# Fitting a Minibinder to a Putative Pre-16S rRNA Nuclease

The target is a putative pre-16S rRNA nuclease from Actinomycetota. Its binding site is largely helical, bordered by a strand and loops, and mixes nonpolar side chains with charged ones.

Target sequence: MTRALGVDLGSKRIGLAVSDRSGTIASPLSVLARSKSRRHDLAEIARIARDEEAEVIVVGLPLSMNGEHGAAAKAAVKEADRLATVVDVPVEMHDERLTTVTADRSMIEADMRAPERRKVVDKVAAAIMLQAWLDSRRARGAS

Starting binder, 94 residues: DDLRRAILAVAEFFKGIYARIVGIPEGNISVSLDDDLTLTFTGDDFSFTFAGPDMSYSQNLSPSASPTKRRKIEFLQRLQAEEYREIVEEARAQ

A model of the two together, with the target as the first chain:
């Protein structure tokens, strides 16, 4: 069983999700607004991982739909590498092309009044990415 | 009507995800919201509703739906029900 923390590293906001203790079901957790300090942002993720008793951190890799590494993917890898230096659990990357498909966030934001509603998309995206990672682990374990 | 608009905007977000998981065009999923804020999604092999003050939901997936597809839909329904409840509770607090 594996309790996991899912992290969607956005440029303005960081979406967070957490699994249950059995590592079966992911749920949205929260959204962090980016500060001016990357060190502070990573320290907040590390604190949350500790509070949630996460045994692994799964960071989304924002590939383009054809699987190429763009600027966003390269930045996410760098930030995940830095995160790995400040946490005491493994940090893994996972393909989040589902969240790329749901990146129609601008249309949702145009229909929503407050920044808090825009956060719904970010934490749901993190939960979807984490669930895909959990399902992938279960498939490997079954074989 | 800002509340209705917010609910429908989030619903349209989830509709796209449901369509991808089920493997059908997004246009084949109907979304409706009635005066009691009951939100209904209807597709070829499924129908589900977020209804009532308790934000409960129900579903009608085809008995032939694969276990994997059923589990993915149930997961998304749980996420959507939670987000719907938060939108309504935020509006009531104002």

All structures and binding effects here are computed and would need confirmation by experiment. Each candidate is built from and compared with the incumbent, the best design so far. Substitutions always refer to the binder.

## Arginine 20 to tyrosine, arginine 78 to glutamate

If the binder is given arginine 20 to tyrosine and arginine 78 to glutamate, it is predicted to bind worse. Arg20, on the binder's first helix, rests against target Val101, while Arg78, on the second, grazes target Ile25. Both positive charges disappear, but the candidate cannot be placed reliably, so the cause is unresolved.

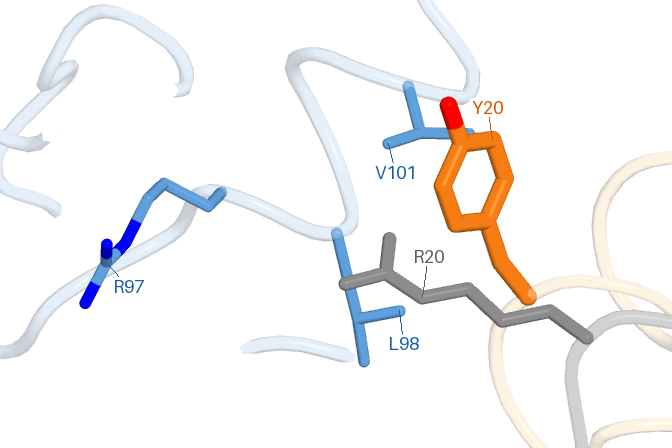
Arginine 20 to tyrosine is overlaid on the earlier pose, with the old side chain gray, the new one orange, and target Arg97, Leu98 and Val101 blue. Only one of the repeated predictions is pictured each time, with dashes for its possible hydrogen bonds; some don't hold up in repeat predictions, and the text doesn't count them.

## Phenylalanine 13 to glycine, leucine 79 to methionine

What phenylalanine 13 to glycine and leucine 79 to methionine do to predicted binding is weaken it. First-helix Phe13 lies against target Ile108, Val121 and Val124, and second-helix Leu79 against target Pro28. No dependable pose emerges. Glycine removes a large nonpolar ring and tends to loosen helices, although methionine may also contribute.

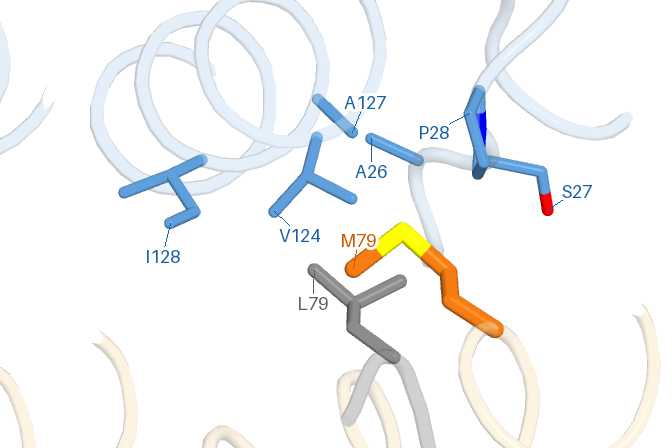
Leucine 79 to methionine appears with target Pro28, Val124 and Ile128.

## Leucine 76 to phenylalanine, leucine 79 to tyrosine

Think of leucine 76 to phenylalanine with leucine 79 to tyrosine as a predicted downgrade. These second-helix leucines meet target Ile128 and Pro28, respectively. Aromatic rings may be too bulky here, though the candidate's placement is too uncertain to show it.

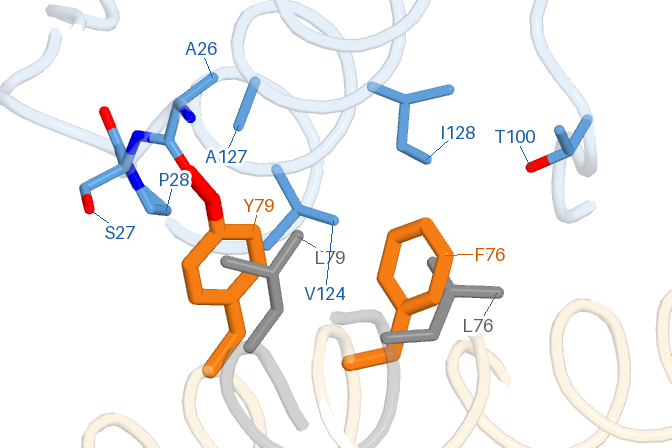
Leucine 76 to phenylalanine and leucine 79 to tyrosine appear near target Pro28 and Ile128.

## Glutamate 86 to methionine

Computed binding after glutamate 86 to methionine is on par with the incumbent's. This second-helix position trades a salt bridge with target Lys123 for a faint touch. Exposed ion pairs often gain little over interaction with water, which could explain the tie. The incumbent stays.

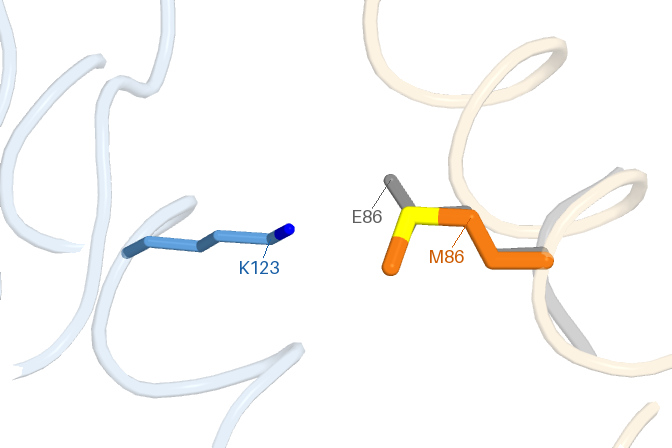
Glutamate 86 to methionine is shown beside target Lys123.

## Phenylalanine 13 to glutamine, phenylalanine 14 to valine

Phenylalanine 13 to glutamine with phenylalanine 14 to valine is flagged for a predicted affinity loss. Both first-helix rings contact target Val124, and Phe13 also covers target Ile108 and Val121. The new contacts are undetermined, but a polar amide and a short valine plausibly cover this hydrophobic patch less well.

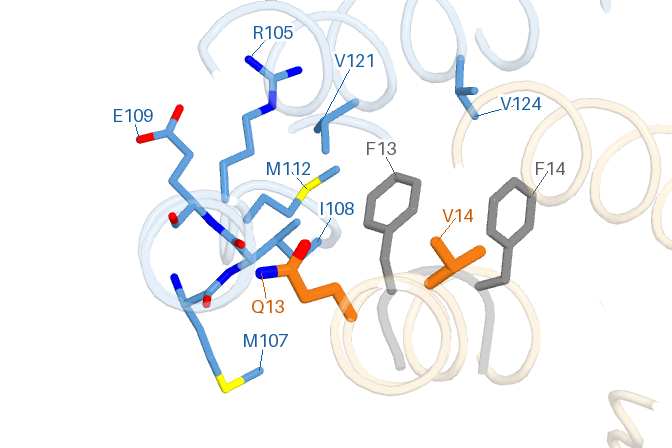
Phenylalanine 13 to glutamine and phenylalanine 14 to valine are overlaid on the earlier pose near target Ile108, Val121 and Val124.

## Alanine 9 to arginine

Given alanine 9 to arginine, the binder is expected to bind worse. First-helix Ala9 lightly brushes target Ile108, Asp111 and Met112. The candidate has no trustworthy pose; a long, charged side chain may simply not fit where a methyl group does.

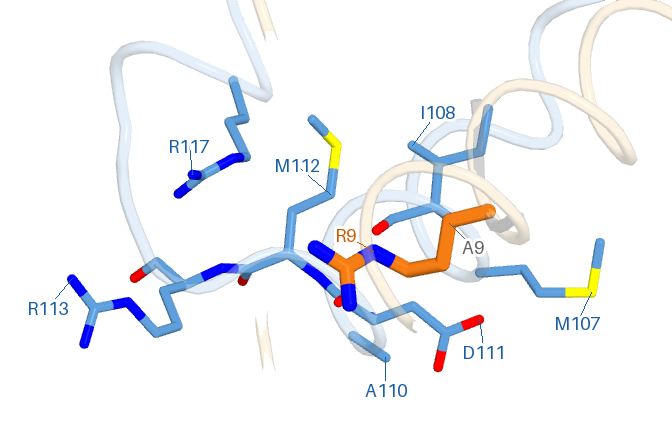
Alanine 9 to arginine is overlaid on the earlier pose near target Ile108, Asp111 and Met112.

## Glutamate 82 to glutamine

The computed effect of glutamate 82 to glutamine is to strengthen binding. Second-helix Glu82 has no lasting partner, whereas Gln82 skims target Ser27 and Pro28. A neutral amide may be easier to draw out of water there. Elsewhere, binder Val10 gains contact with target Val120 and binder Glu83 pairs with target Lys123, while binder Leu76 eases off target Ile128. This candidate becomes the incumbent.

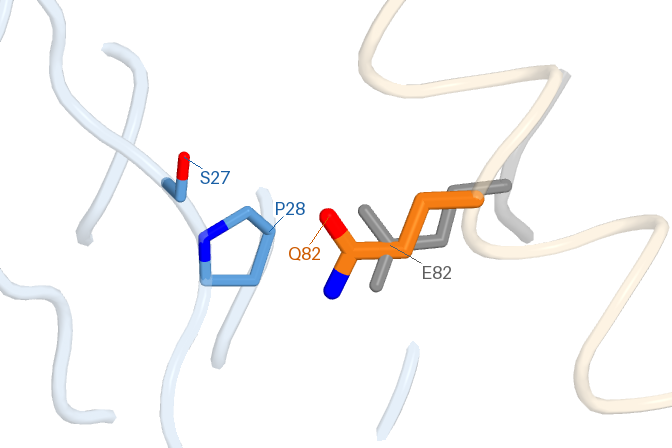
Glutamate 82 to glutamine appears beside target Ser27 and Pro28.

## Arginine 20 to leucine, arginine 78 to leucine

Regard arginine 20 to leucine with arginine 78 to leucine as a downgrade to modelled binding. In the incumbent, Arg20 now forms a salt bridge with target Asp104, and Arg78 grazes target Ile25, Ala26 and Gln131. Leucine cannot supply that bridge, a possible explanation that the unsettled pose leaves unconfirmed.

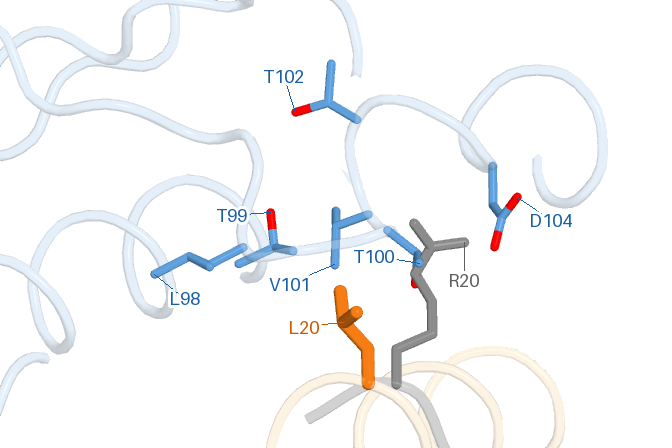
Arginine 20 to leucine is shown with target Thr100, Val101 and Asp104.

## Arginine 20 to asparagine, glutamine 82 to tryptophan

Predicted binding after arginine 20 to asparagine and glutamine 82 to tryptophan is far worse than the incumbent's. Asparagine lacks arginine's charge and reach toward target Asp104, and tryptophan may crowd target Ser27 and Pro28. No reliable complex results, and either substitution could be responsible.

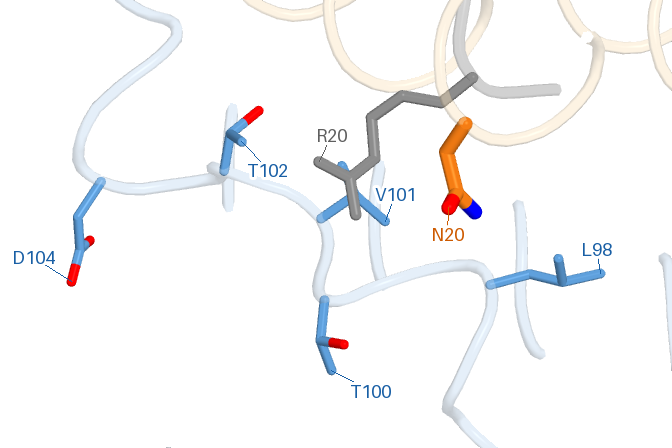
Arginine 20 to asparagine appears near target Thr100, Val101 and Asp104.

## Leucine 76 to glutamate

Leucine 76 to glutamate is flagged for a large predicted affinity loss. Binder Leu76 only just reaches target Ile128, yet replacing it leaves no credible pose. So light a contact hardly explains the loss; the cost may lie in putting a charge into nonpolar surroundings.

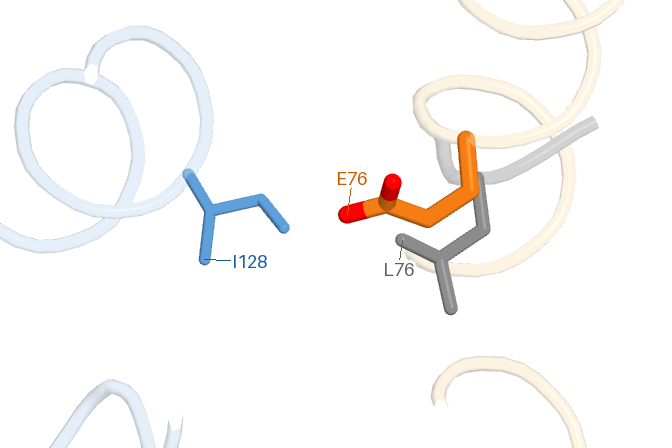
Leucine 76 to glutamate is overlaid on the earlier pose beside target Ile128.

## Isoleucine 21 to glutamine

If given isoleucine 21 to glutamine, the binder is predicted to bind about as well as before. First-helix Ile21 leans on target Ile128, whereas Gln21 hydrogen-bonds to the backbone of target Leu98. The polar gain may offset the nonpolar loss. Isoleucine is retained.

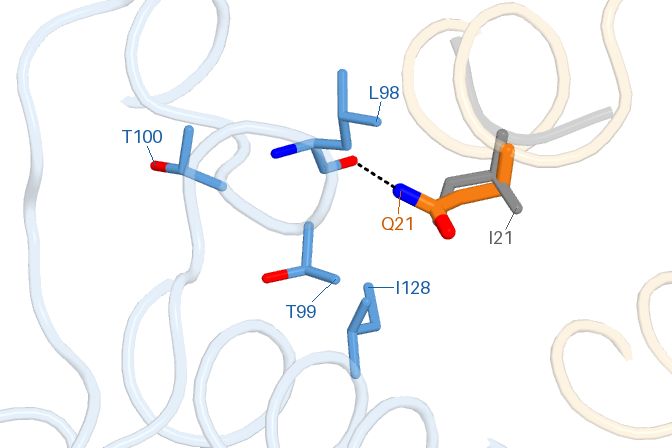
Isoleucine 21 to glutamine is shown with target Leu98 and Ile128.

## Glutamate 86 to tryptophan

Glutamate 86 to tryptophan leaves computed binding essentially as it is. The salt bridge to target Lys123 gives way to ring contacts with target Glu116, Arg117 and Val120, apparently an even exchange. Like methionine here, tryptophan is tolerated but not adopted.

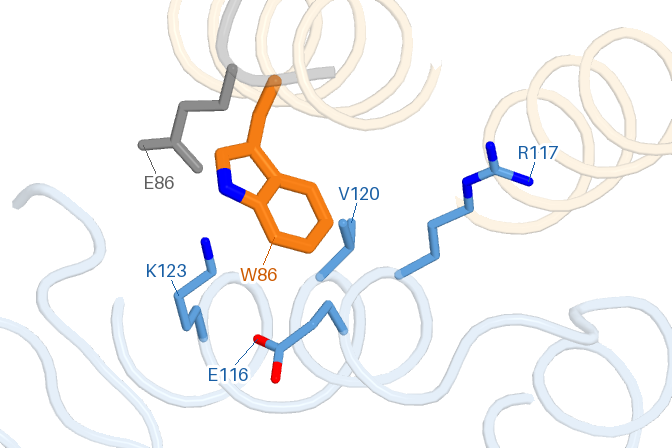
Glutamate 86 to tryptophan appears among target Glu116, Arg117, Val120 and Lys123.

## Alanine 6 to aspartate

Think of alanine 6 to aspartate as a predicted upgrade. First-helix Ala6 merely rests against target Arg117. Asp6 keeps that contact, adds a salt bridge to it, meets target Met112 and hydrogen-bonds to the backbone of target Arg113 and Ala114. A short carboxylate seems well matched to loop amides beside a positive charge.

Binder Asp2, Arg5 and Phe13 also gain contacts with target Arg113, Asp111 and Val101, respectively. The substitution is carried forward.

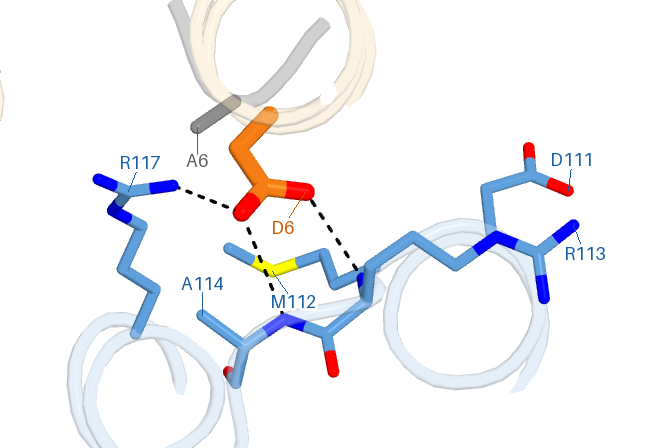
Alanine 6 to aspartate is shown with target Met112, Arg113, Ala114 and Arg117.

## Leucine 3 to valine, phenylalanine 75 to leucine

Modelled binding after leucine 3 to valine and phenylalanine 75 to leucine falls far below the incumbent's. First-helix Leu3 only brushes target Arg117, while second-helix Phe75 presses against target Ile128 and Gln131. Losing the broad ring is a plausible cause, but it is not tested alone and the new pose is uncertain.

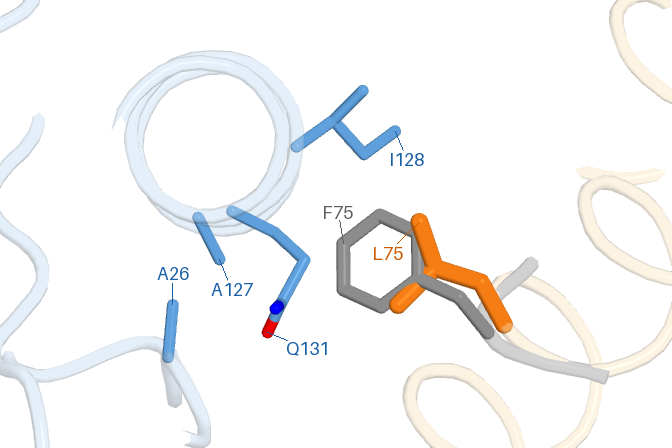
Phenylalanine 75 to leucine appears with target Ala26, Ala127, Ile128 and Gln131.

## Threonine 68 to glutamate, valine 88 to isoleucine

Threonine 68 to glutamate with valine 88 to isoleucine is flagged for a predicted affinity gain. Neither second-helix position holds a persistent target contact before or after, so contacts do not explain the result. Both substitutions join the incumbent.

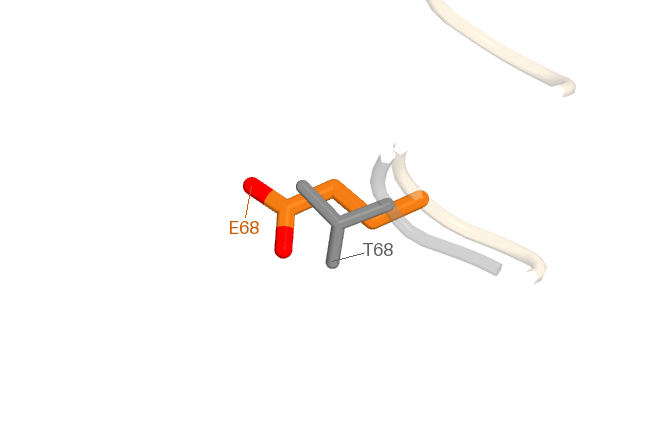
Threonine 68 to glutamate is shown with no target residue near enough to draw.

## Phenylalanine 14 to methionine, glutamate 90 to aspartate

With phenylalanine 14 to methionine and glutamate 90 to aspartate, the binder is expected to bind worse. Met14 scarcely reaches target Val124, against which the ring sits firmly. On the second helix, Glu90's salt bridge with target Lys119 disappears, and the shorter Asp90 lies near the like charge of target Glu116. Either change could hurt.

Binder Phe13 and Ile87 also lose contact with target Asp104 and Arg117, respectively, and a new salt bridge from binder Arg71 to target Asp135 apparently fails to compensate.

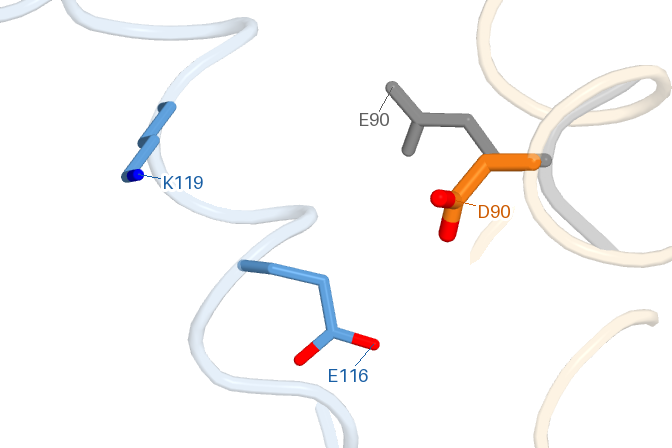
Glutamate 90 to aspartate appears beside target Glu116 and Lys119.

## Aspartate 2 to glutamate, glutamate 83 to methionine

What aspartate 2 to glutamate and glutamate 83 to methionine do to predicted binding is strengthen it. First-helix Glu2 stays against target Arg113 but loses aspartate's salt bridge. Second-helix Met83 gives up the bridge to target Lys123 and extends its packing from target Val120 and Val124 to Val121. A flexible nonpolar chain probably suits these valines, though its effect is not isolated.

Binder Val10 shifts from target Met112 to Ile108, binder Leu79 gains target Val124 and Ile128, and binder Phe13 releases target Val101 and Val124. Both substitutions are kept.

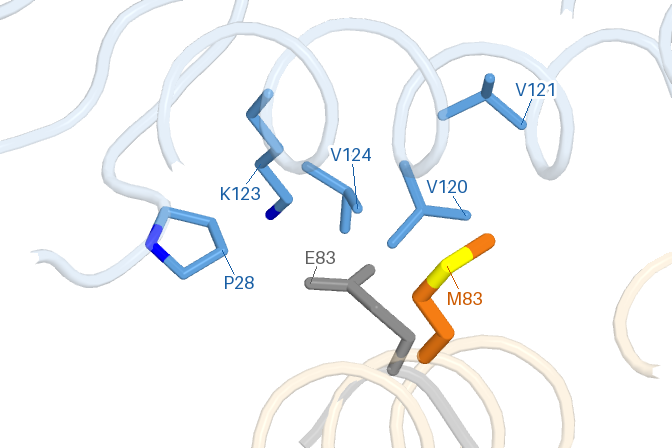
Glutamate 83 to methionine is shown among target Val120, Val121, Lys123 and Val124.

## Leucine 3 to tyrosine

Consider leucine 3 to tyrosine a downgrade to computed binding. Tyr3 lies against target Arg117 more fully than leucine, and binder Phe13 regains target Val101, while binder Glu90 loses its packing against target Glu116. These contacts do not clearly explain the decline, and the incumbent stands.

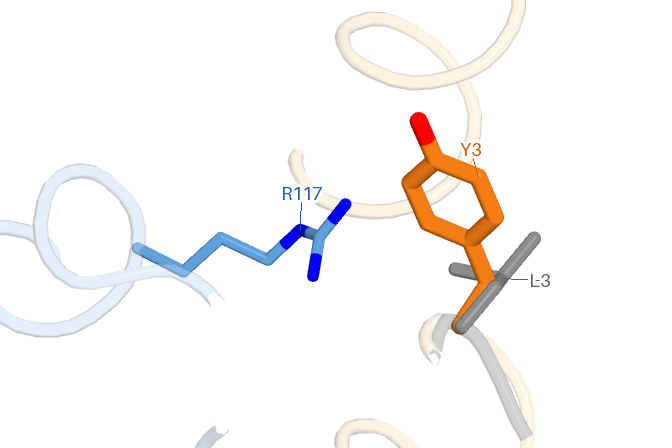
Leucine 3 to tyrosine appears beside target Arg117.

## The final design and the target's preferences

The best design is the candidate that introduces aspartate 2 to glutamate and glutamate 83 to methionine. It inherits Asp6, Glu68, Gln82 and Ile88, and is predicted to bind far better than the starting binder.

Final sequence: DELRRDILAVAEFFKGIYARIVGIPEGNISVSLDDDLTLTFTGDDFSFTFAGPDMSYSQNLSPSASPEKRRKIEFLQRLQAQMYREIIEEARAQ

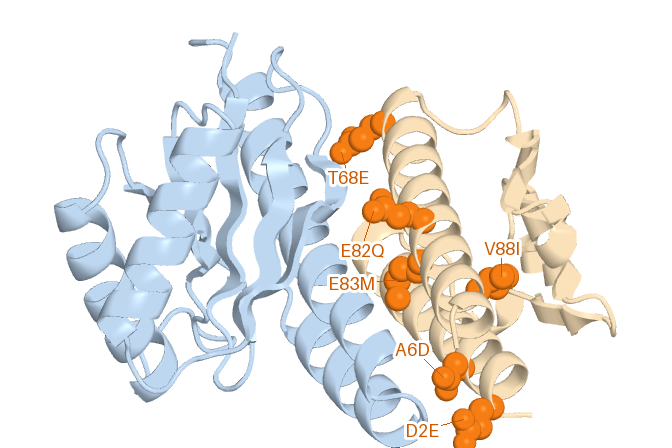
The final complex shows the target in pale blue and the binder in pale orange, with side chains that differ from the start as orange spheres.

The predictions favor a nonpolar center. Binder Val10, Phe13 and Ile17 together cover target Val101, Ile108, Val121 and Ile128, while binder Phe75, Leu79 and Met83 span target Pro28 and the helical face from Val120 to Gln131. At the rim, they favor aspartate at binder position 6 for target Arg117 and the adjoining loop, arginine at 20 for target Asp104, and neutral glutamine at 82 beside target Pro28. Binder positions 21 and 86 tolerate the alternatives tried.

They disfavor arginine at binder position 9, glutamate at 76 and tyrosine at 3. Paired substitutions also caution against removing the rings at 13, 14 and 75, replacing Arg20, shortening Glu90, or introducing aromatic bulk at 76, 79 and 82. Overall, the modelled site prefers well-fitted hydrophobic side chains in the middle and complementary polar groups at its edges.